Researcher: The target is a bacterial GGDEF domain-containing protein: MAQIANLECFKLLIKHEIGELKRIKKDLNLDEHIPGVDNFSIVLLYSEFSLKDYLQSVVSSMRASDIIATLDNFILCLLPGTDKEGGIHLAEGIKDFLGERGYYIVITYPEDGSSYEELMASLELYSSSKGKRVPAL

The starting binder is a nanobody: QVQLQESGGGLVQAGGSLRLSCAASGTLTIHTLMGWYRQAPGKQREWVAGIAYDGRATYADFVKGRFTISRDNAKNTVFLQMNSLKPEDTAVYYCNRRDLDIYGPEDPWGKGTQVTVSS

Here is the predicted structure of the unmutated complex.
């Protein structure tokens, strides 16, 4: 089952994952993309109601390496070794379970940015293009 | 690849009941979320109900207590008990499986099972 983090810990874990992936590539002299290894996704899923009542079922269904946090009406997921398609798969799975009509945004390292700041800029861009509010990370 | 086999559909009069079954070819794990969808002719597929491994269930607003989703993890089977059926419930019903620990292309939808509710 996934680990639950507060928001500050969630943000630190994103920064840590970026630093660690960069270190590994440098130390191993890897220029190539390594599917399922050198990436991660962040999912922001809006849920209008009853998120608290079902959170534990979601947590129990996720991988032990996954990190979940909540902020207001959002579920935030950090998914190591997961590309954008994988992040979408998880988001759709949670939506299917909750029957949620809300929206989600998936941000993927390195596809959507190679630094914390670049990833957050991409998040803002996606939210603006969809006219959707997201929490400040 | 996991295959899903829906069954239990048929023709019933309004107010009647049907019990749908969905047999999965692979083991349902703690990571497996199961659900039911339906699609009427010319309409988009819509979500009906979902269920987690722990038995926690969710329902679309239109269900209004008429349907109950359940799962038998030992038999790799999910059920949809449909009571007080209305003509508006006429559709092909599909089960869906999503494993939150496996990331890849979505599994194809099965053939579904036809539910027809006459007035």
């Amino acid at each position: 089952m996934a680990q639950i983090a507060n928001l500050e810990c969630f943000k630190l874990l994103i920064k840590h994952e970026i630093g660690e992936l960069k270190r590994i590539k440098k130390d191993l002299n890897l220029d190539e993309h390594i599917p399922g290894v050198d990436n991660f996704s962040i999912v922001l899923l809006y849920s209008e109601f009853s998120l608290k009542d079902y959170l534990q079922s979601v947590v129990s269904s996720m991988r032990a390496s996954d990190i979940i946090a909540t902020l207001d009406n959002f579920i935030l997921c950090l998914l190591p070794g997961t590309d954008k398609e994988g992040g979408i798969h998880l988001a759709e799975g949670i939506k299917d379970f909750l029957g949620e009509r809300g929206y989600y945004i998936v941000i993927t390292y390195p596809e959507d940015g190679s630094s914390y700041e670049e990833l957050m800029a991409s998040l803002e861009l996606y939210s603006s293009s969809k006219g959707k509010r997201v929490p400040a990370l | 690849q996991v295959q899903l086999q829906e069954s239990g559909g048929g023709l019933v009069q309004a107010g009647g009941s049907l019990r749908l079954s969905c047999a999965a070819s692979g083991t349902l794990t703690i990571h497996t979320l199961m659900g039911w969808y339906r699609q009427a002719p010319g309409k988009q597929r819509e979500w009906v109900a979902g269920i987690a491994y722990d038995g926690r269930a969710t329902y679309a607003d239109f269900v209004k207590g008429r349907f109950t989703i359940s799962r038998d993890n030992a038999k790799n089977t999910v059920f949809l008990q449909m009571n007080s059926l209305k003509p508006e419930d006429t559709a092909v019903y599909y089960c869906n499986r999503r494993d939150l620990d496996i990331y890849g292309p979505e599994d194809p939808w099965g053939k579904g099972t036809q539910v027809t509710v006459s007035s």

Where do they meet?

Modeller: On a largely helical surface that includes the target's Y54, S61, H89, L90, D96 and F97, with loop residues M62, R63 and D66. Numbering runs sequentially along each chain, not by an antibody scheme. Every structure and binding effect here is predicted, and none is measured.

Researcher: The binder's D101, in CDR3, rests against target R63. Tell me whether D101N affects binding.

Modeller: It doesn't appear to in the prediction. Asparagine still meets R63, suggesting that the negative charge is dispensable here. The starting design remains the running best.

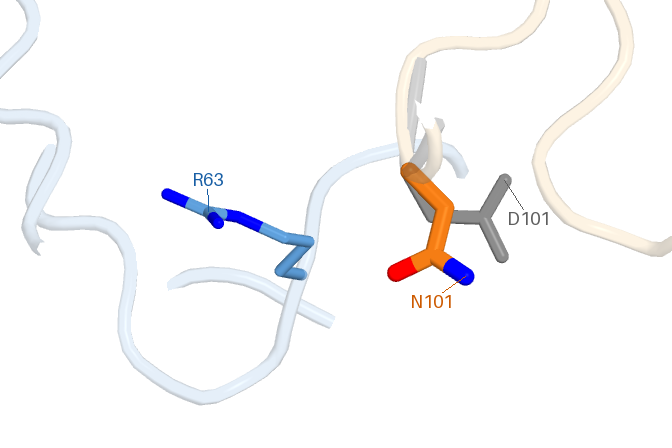
D101N beside target R63, with the old side chain gray, the new one orange and target residues blue. In every panel, a dashed line is a polar contact in that particular model; the description keeps to bonds found in a majority of the models.

Researcher: How would binding shift with D101E plus G104L, at a glycine that skims target E85 and H89?

Modeller: It is predicted not to shift, so neither is kept. Glutamate retains the contact with target R63, and leucine only grazes H89, apparently finding little to cover.

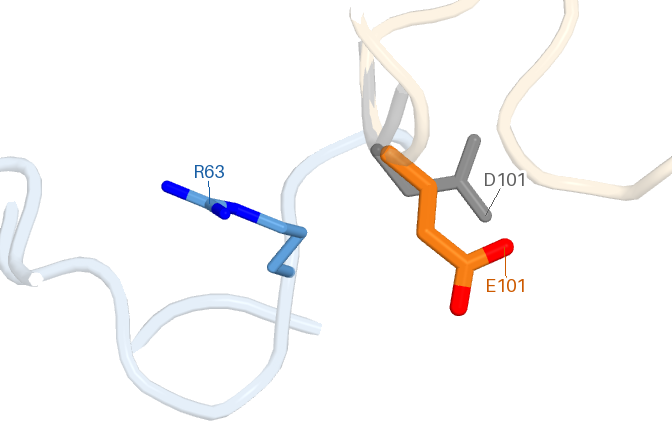
D101E beside target R63.

Researcher: In CDR2, G50 brushes target D96 and F97, and D54 hydrogen-bonds to target S57. True or false: the G50K, D54S variant binds less tightly than the running best.

Modeller: True, predicted binding is far weaker, and both are dropped. No reliable bound arrangement emerges. Lysine may not fit where glycine sat, but the edit at 54 could also contribute.

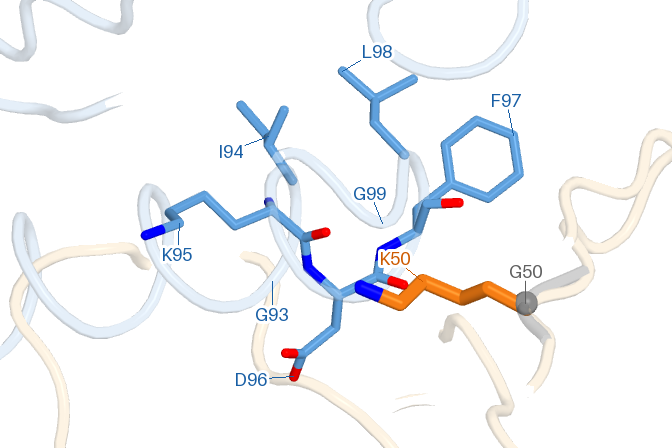
G50K laid onto the earlier design's pose, with target residues G93 through G99.

Researcher: Tell me whether D101S, shortening the side chain next to target R63, affects binding.

Modeller: Predicted binding holds level, and the running best stands. Serine hardly reaches target S61 and R63, so that side-chain contact probably contributes little.

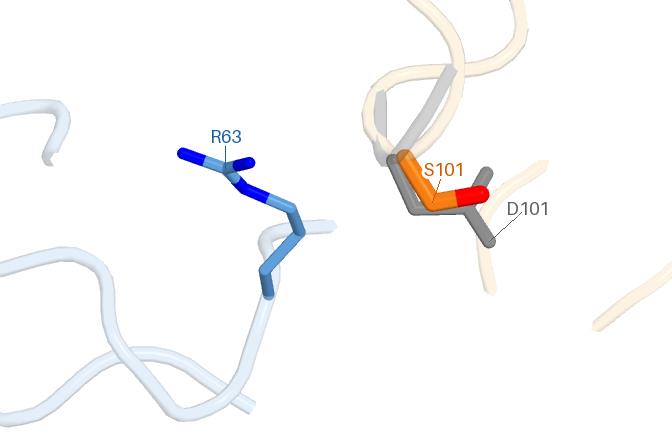
D101S beside target R63.

Researcher: H31 in CDR1 lies against target S61 and hydrogen-bonds to its backbone. How would binding shift with H31F?

Modeller: No shift is expected, so histidine stays. Phenylalanine cannot make that bond but meets target M62, perhaps an even trade.

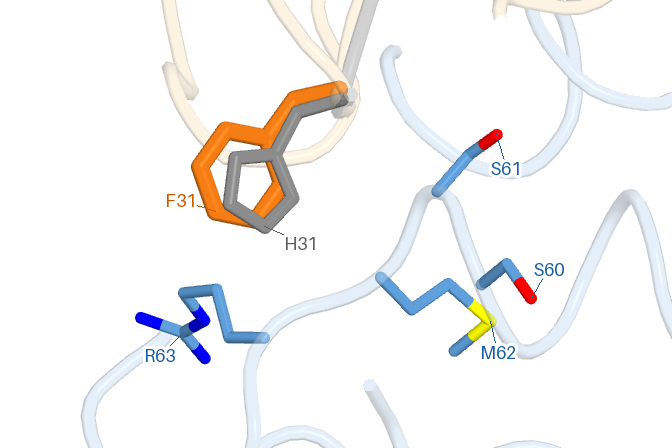
H31F with target S60, S61, M62 and R63.

Researcher: The binder's I30 grazes target S60 and S61, while its R56 bonds to the target's D53 backbone and contacts Y54 and F97. True or false: I30R with R56I binds less tightly.

Modeller: False; it is predicted to bind more tightly and becomes the running best. R30 only skims the target, while I56 rests on target Y54 without the backbone bond. A compact hydrophobic side chain may suit that aromatic patch, though this round cannot separate the edits.

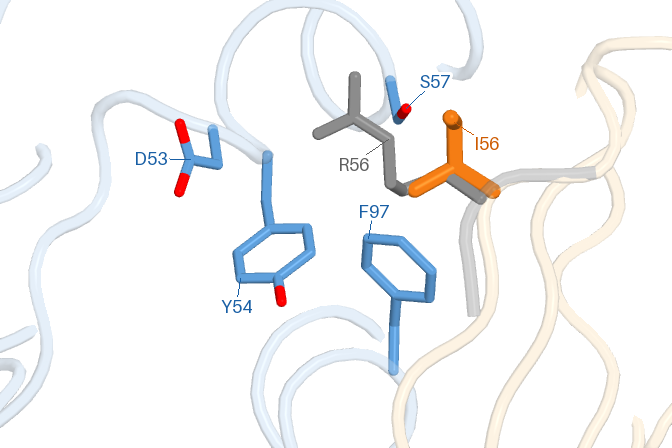
R56I with target D53, Y54, S57 and F97.

Researcher: The binder's T58 touches target Y54 and F97 and bonds to the F97 backbone. Its L100 nestles among target S61, M62, L90 and G93. Tell me whether T58I with L100E affects binding.

Modeller: It seems to: predicted binding weakens, and neither is kept. I58 contacts target Y54, F97 and L98 but lacks the hydrogen bond, and E100 finds no stable partner. Losing the hydroxyl or putting charge into a greasy patch could each be costly.

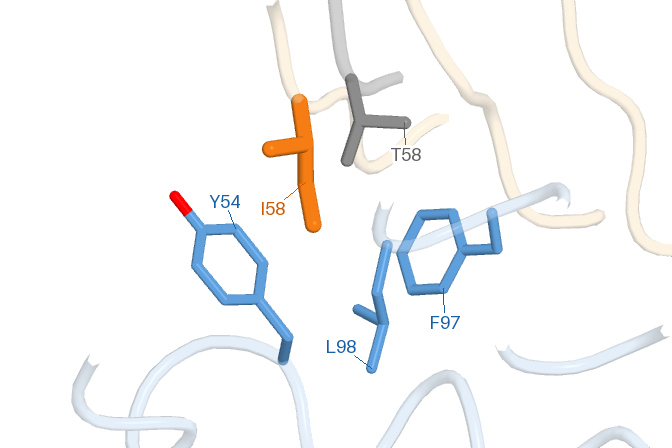
T58I with target Y54, F97 and L98.

Researcher: Y103 in CDR3 leans on target R63 and hydrogen-bonds to it. How would binding shift with Y103R?

Modeller: It is predicted to strengthen, and the edit carries forward. Arginine lies along target R63, G86 and L90, forms a salt bridge with D66 and hydrogen-bonds to T82. Those polar partners seem to outweigh both the nearby positive charge of R63 and the loss of binder R98's salt bridge to target D96.

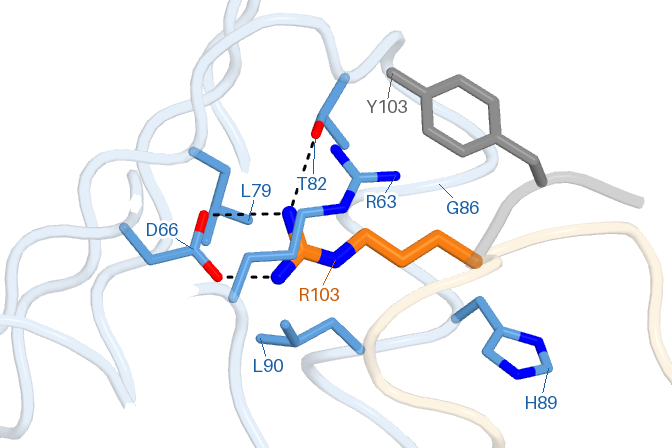
Y103R, with the old binder laid onto the new pose, near target R63, D66, T82, G86 and L90.

Researcher: In CDR2, I51 scarcely reaches target F97, while A52 sits against it. True or false: I51W with A52P binds less tightly.

Modeller: True, by a large predicted margin, so both are discarded. P52 touches target S57 and F97, W51 makes no lasting contact, and binder W47 loses its bond to the target's D96 backbone and its contacts with G99 and E100. The bulky tryptophan or rigid proline may distort how this face sits.

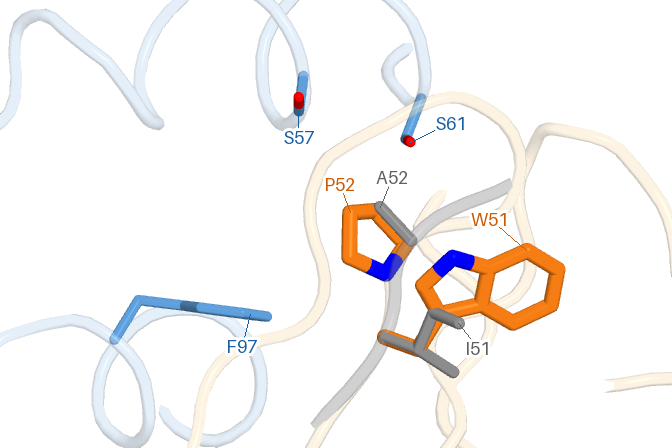
A52P and I51W with target S57, S61 and F97.

Researcher: In the running best, R30 now hydrogen-bonds to the backbone of target S60. Tell me whether R30T affects binding.

Modeller: Not appreciably in the prediction, so R30 stays. Threonine merely brushes target S60 and S61. Arginine therefore looks dispensable, which hints that R56I mattered more in the earlier pair.

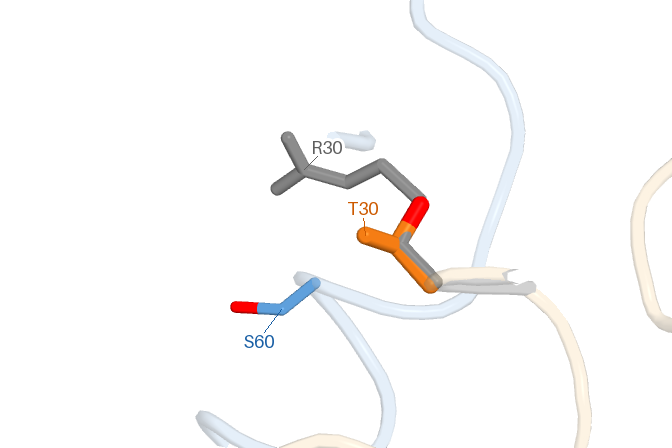
R30T beside target S60.

Researcher: The binder's D99 bonds through its backbone to target H89, and its L100 contacts target S61, M62 and L90. How would binding shift with D99N and L100I?

Modeller: It is predicted to weaken sharply, and neither is kept. N99 loses the bond, while I100 keeps the same neighbours. Altered charge or branching might disturb the loop, but the contacts don't explain so large a drop.

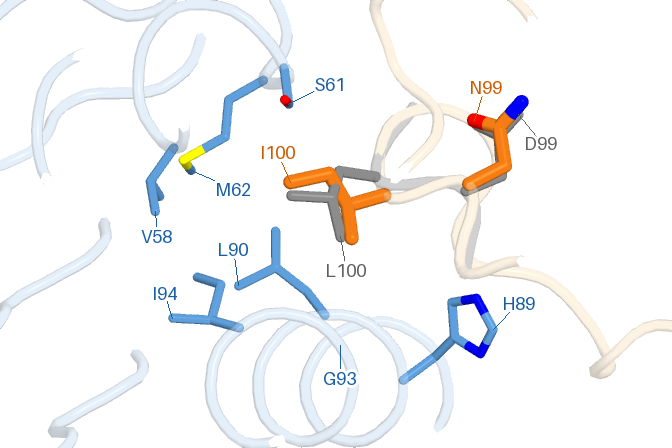
L100I and D99N with target S61, M62, H89, L90 and I94.

Researcher: R98 in CDR3 lies against target H89 and G93. True or false: R98Y binds less tightly.

Modeller: False; modelled binding is tighter, and Y98 joins the running best. It covers target H89, E92 and G93, and binder L100 now reaches target I94, although binder W47 loses its backbone bond to target D96. A flat ring probably suits the helix surface left open by glycine.

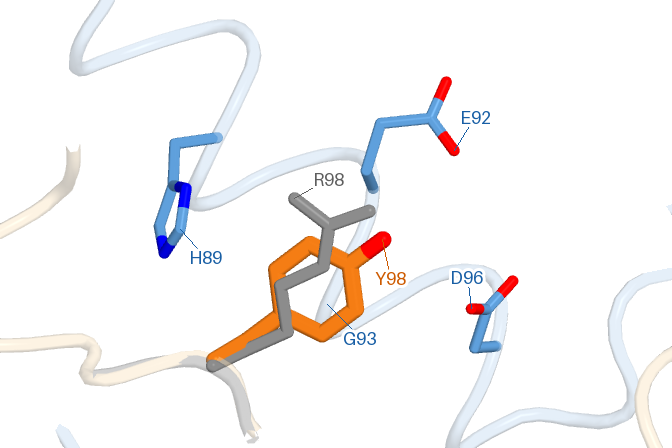
R98Y with target H89, E92, G93 and D96.

Researcher: The binder's R103 pairs with target D66 and bonds to T82. Tell me whether reverting it, R103Y, affects binding.

Modeller: It seems to: predicted binding weakens, so arginine stays. Tyrosine touches target R63, T82, G86, H89 and L90 but makes neither polar link, and packing alone apparently cannot compensate.

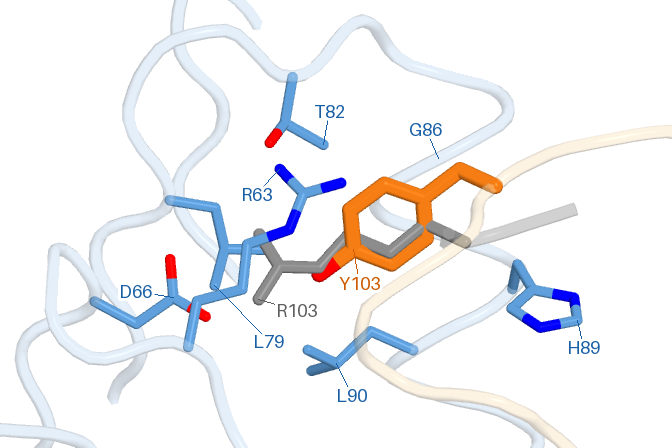
R103Y with target R63, D66, T82, H89 and L90.

Researcher: The binder's L100 now sits among target S61, M62, L90 and I94. How would binding shift with L100R?

Modeller: It is expected to weaken greatly, and leucine stays. The variant has no dependable placement on the target. A long, charged side chain probably suits this hydrophobic patch poorly, consistent with the round that included L100E.

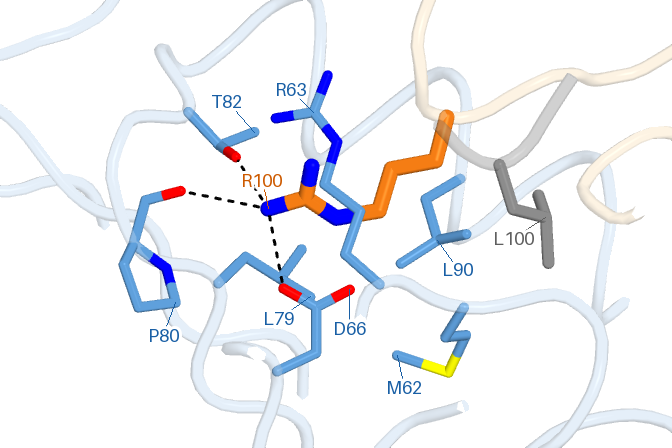
L100R with target M62, R63, D66 and L90.

Researcher: The binder's Y59 only grazes target F49. True or false: Y59R binds less tightly.

Modeller: False; predicted binding is roughly equal, and the running best stands. Arginine also just skims F49, so the position looks peripheral.

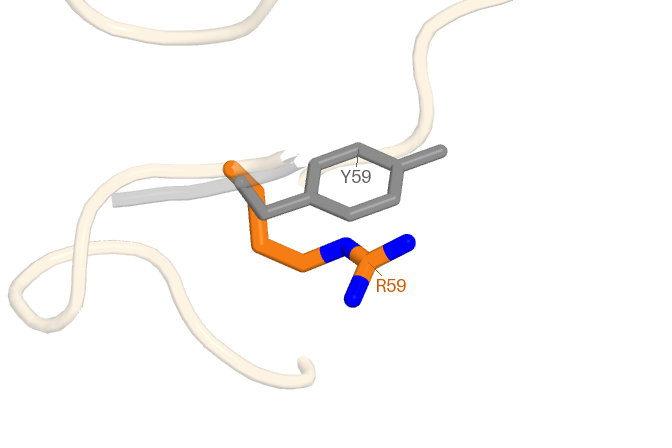
Y59R, with no target residue close enough to be drawn.

Researcher: Tell me whether R103F, replacing the binder's partner for target D66 and T82, affects binding.

Modeller: It seems to: computed binding weakens, and arginine is retained. Phenylalanine packs much as tyrosine did, without the salt bridge or hydrogen bond, and binder D101 loses its polar links to target R63. Both rings fall short, suggesting that this spot rewards arginine's charge and hydrogen bonding.

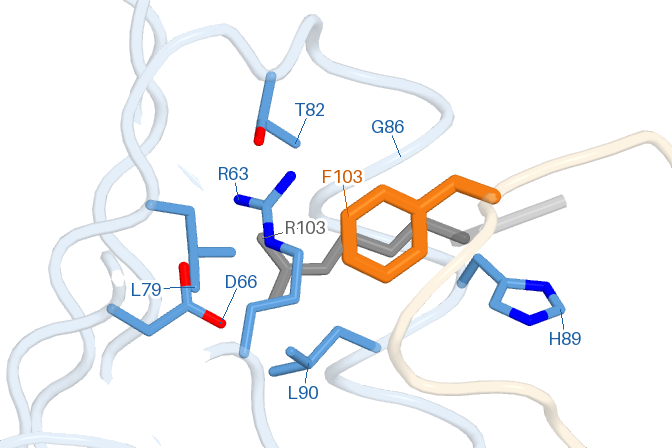
R103F with target R63, D66, T82, H89 and L90.

Researcher: L33 in CDR1 rests on target G93 and F97. How would binding shift with L33Y?

Modeller: It is predicted to weaken, so the edit is dropped. Tyrosine additionally reaches target S61 and I94, but binder L100 loses target M62 and I94. The larger ring may crowd that leucine out of position.

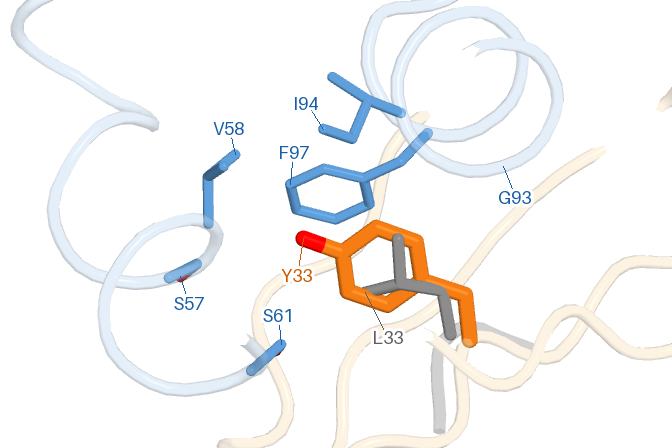
L33Y with target S61, G93, I94 and F97.

Researcher: The binder's I51 makes only glancing contact with target F97. True or false: I51M binds less tightly.

Modeller: False; predicted binding is about the same, and isoleucine stays. Methionine also hardly reaches F97, so it probably adds little to the interface.

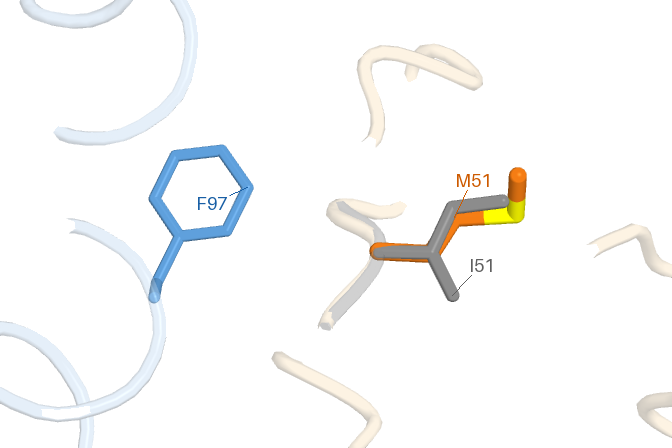
I51M beside target F97.

Researcher: Which design is best overall?

Modeller: The one carrying I30R, R56I, R98Y and Y103R, predicted to bind far better than the start: QVQLQESGGGLVQAGGSLRLSCAASGTLTRHTLMGWYRQAPGKQREWVAGIAYDGIATYADFVKGRFTISRDNAKNTVFLQMNSLKPEDTAVYYCNRYDLDIRGPEDPWGKGTQVTVSS

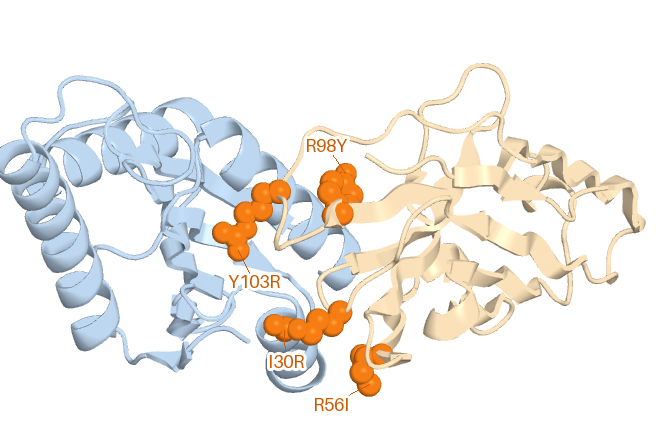
The final complex, with the target pale blue, the binder pale orange and side chains that differ from the start as orange spheres.

Researcher: What does this target want from a binder?

Modeller: In CDR3, the predictions favor tyrosine at 98 against the target helix around G93, leucine at 100 among target M62, L90 and I94, and arginine at 103 reaching target D66 and T82. Around target Y54 and F97, they favor modestly sized binder side chains: L33, probably I56, and perhaps A52 and T58, though those three changed only in pairs. The binder's framework Y37 and W47 contact target D96 but are untested. Binder positions 30, 31, 59, 101 and 104 tolerate the substitutions tried, as 51 does methionine.

The predictions argue against charge at binder position 100, aromatic rings in place of arginine at 103, and tyrosine at 33. They also strongly disfavor G50K with D54S, I51W with A52P, and even the conservative-looking D99N with L100I, without showing which edit in each pair is responsible.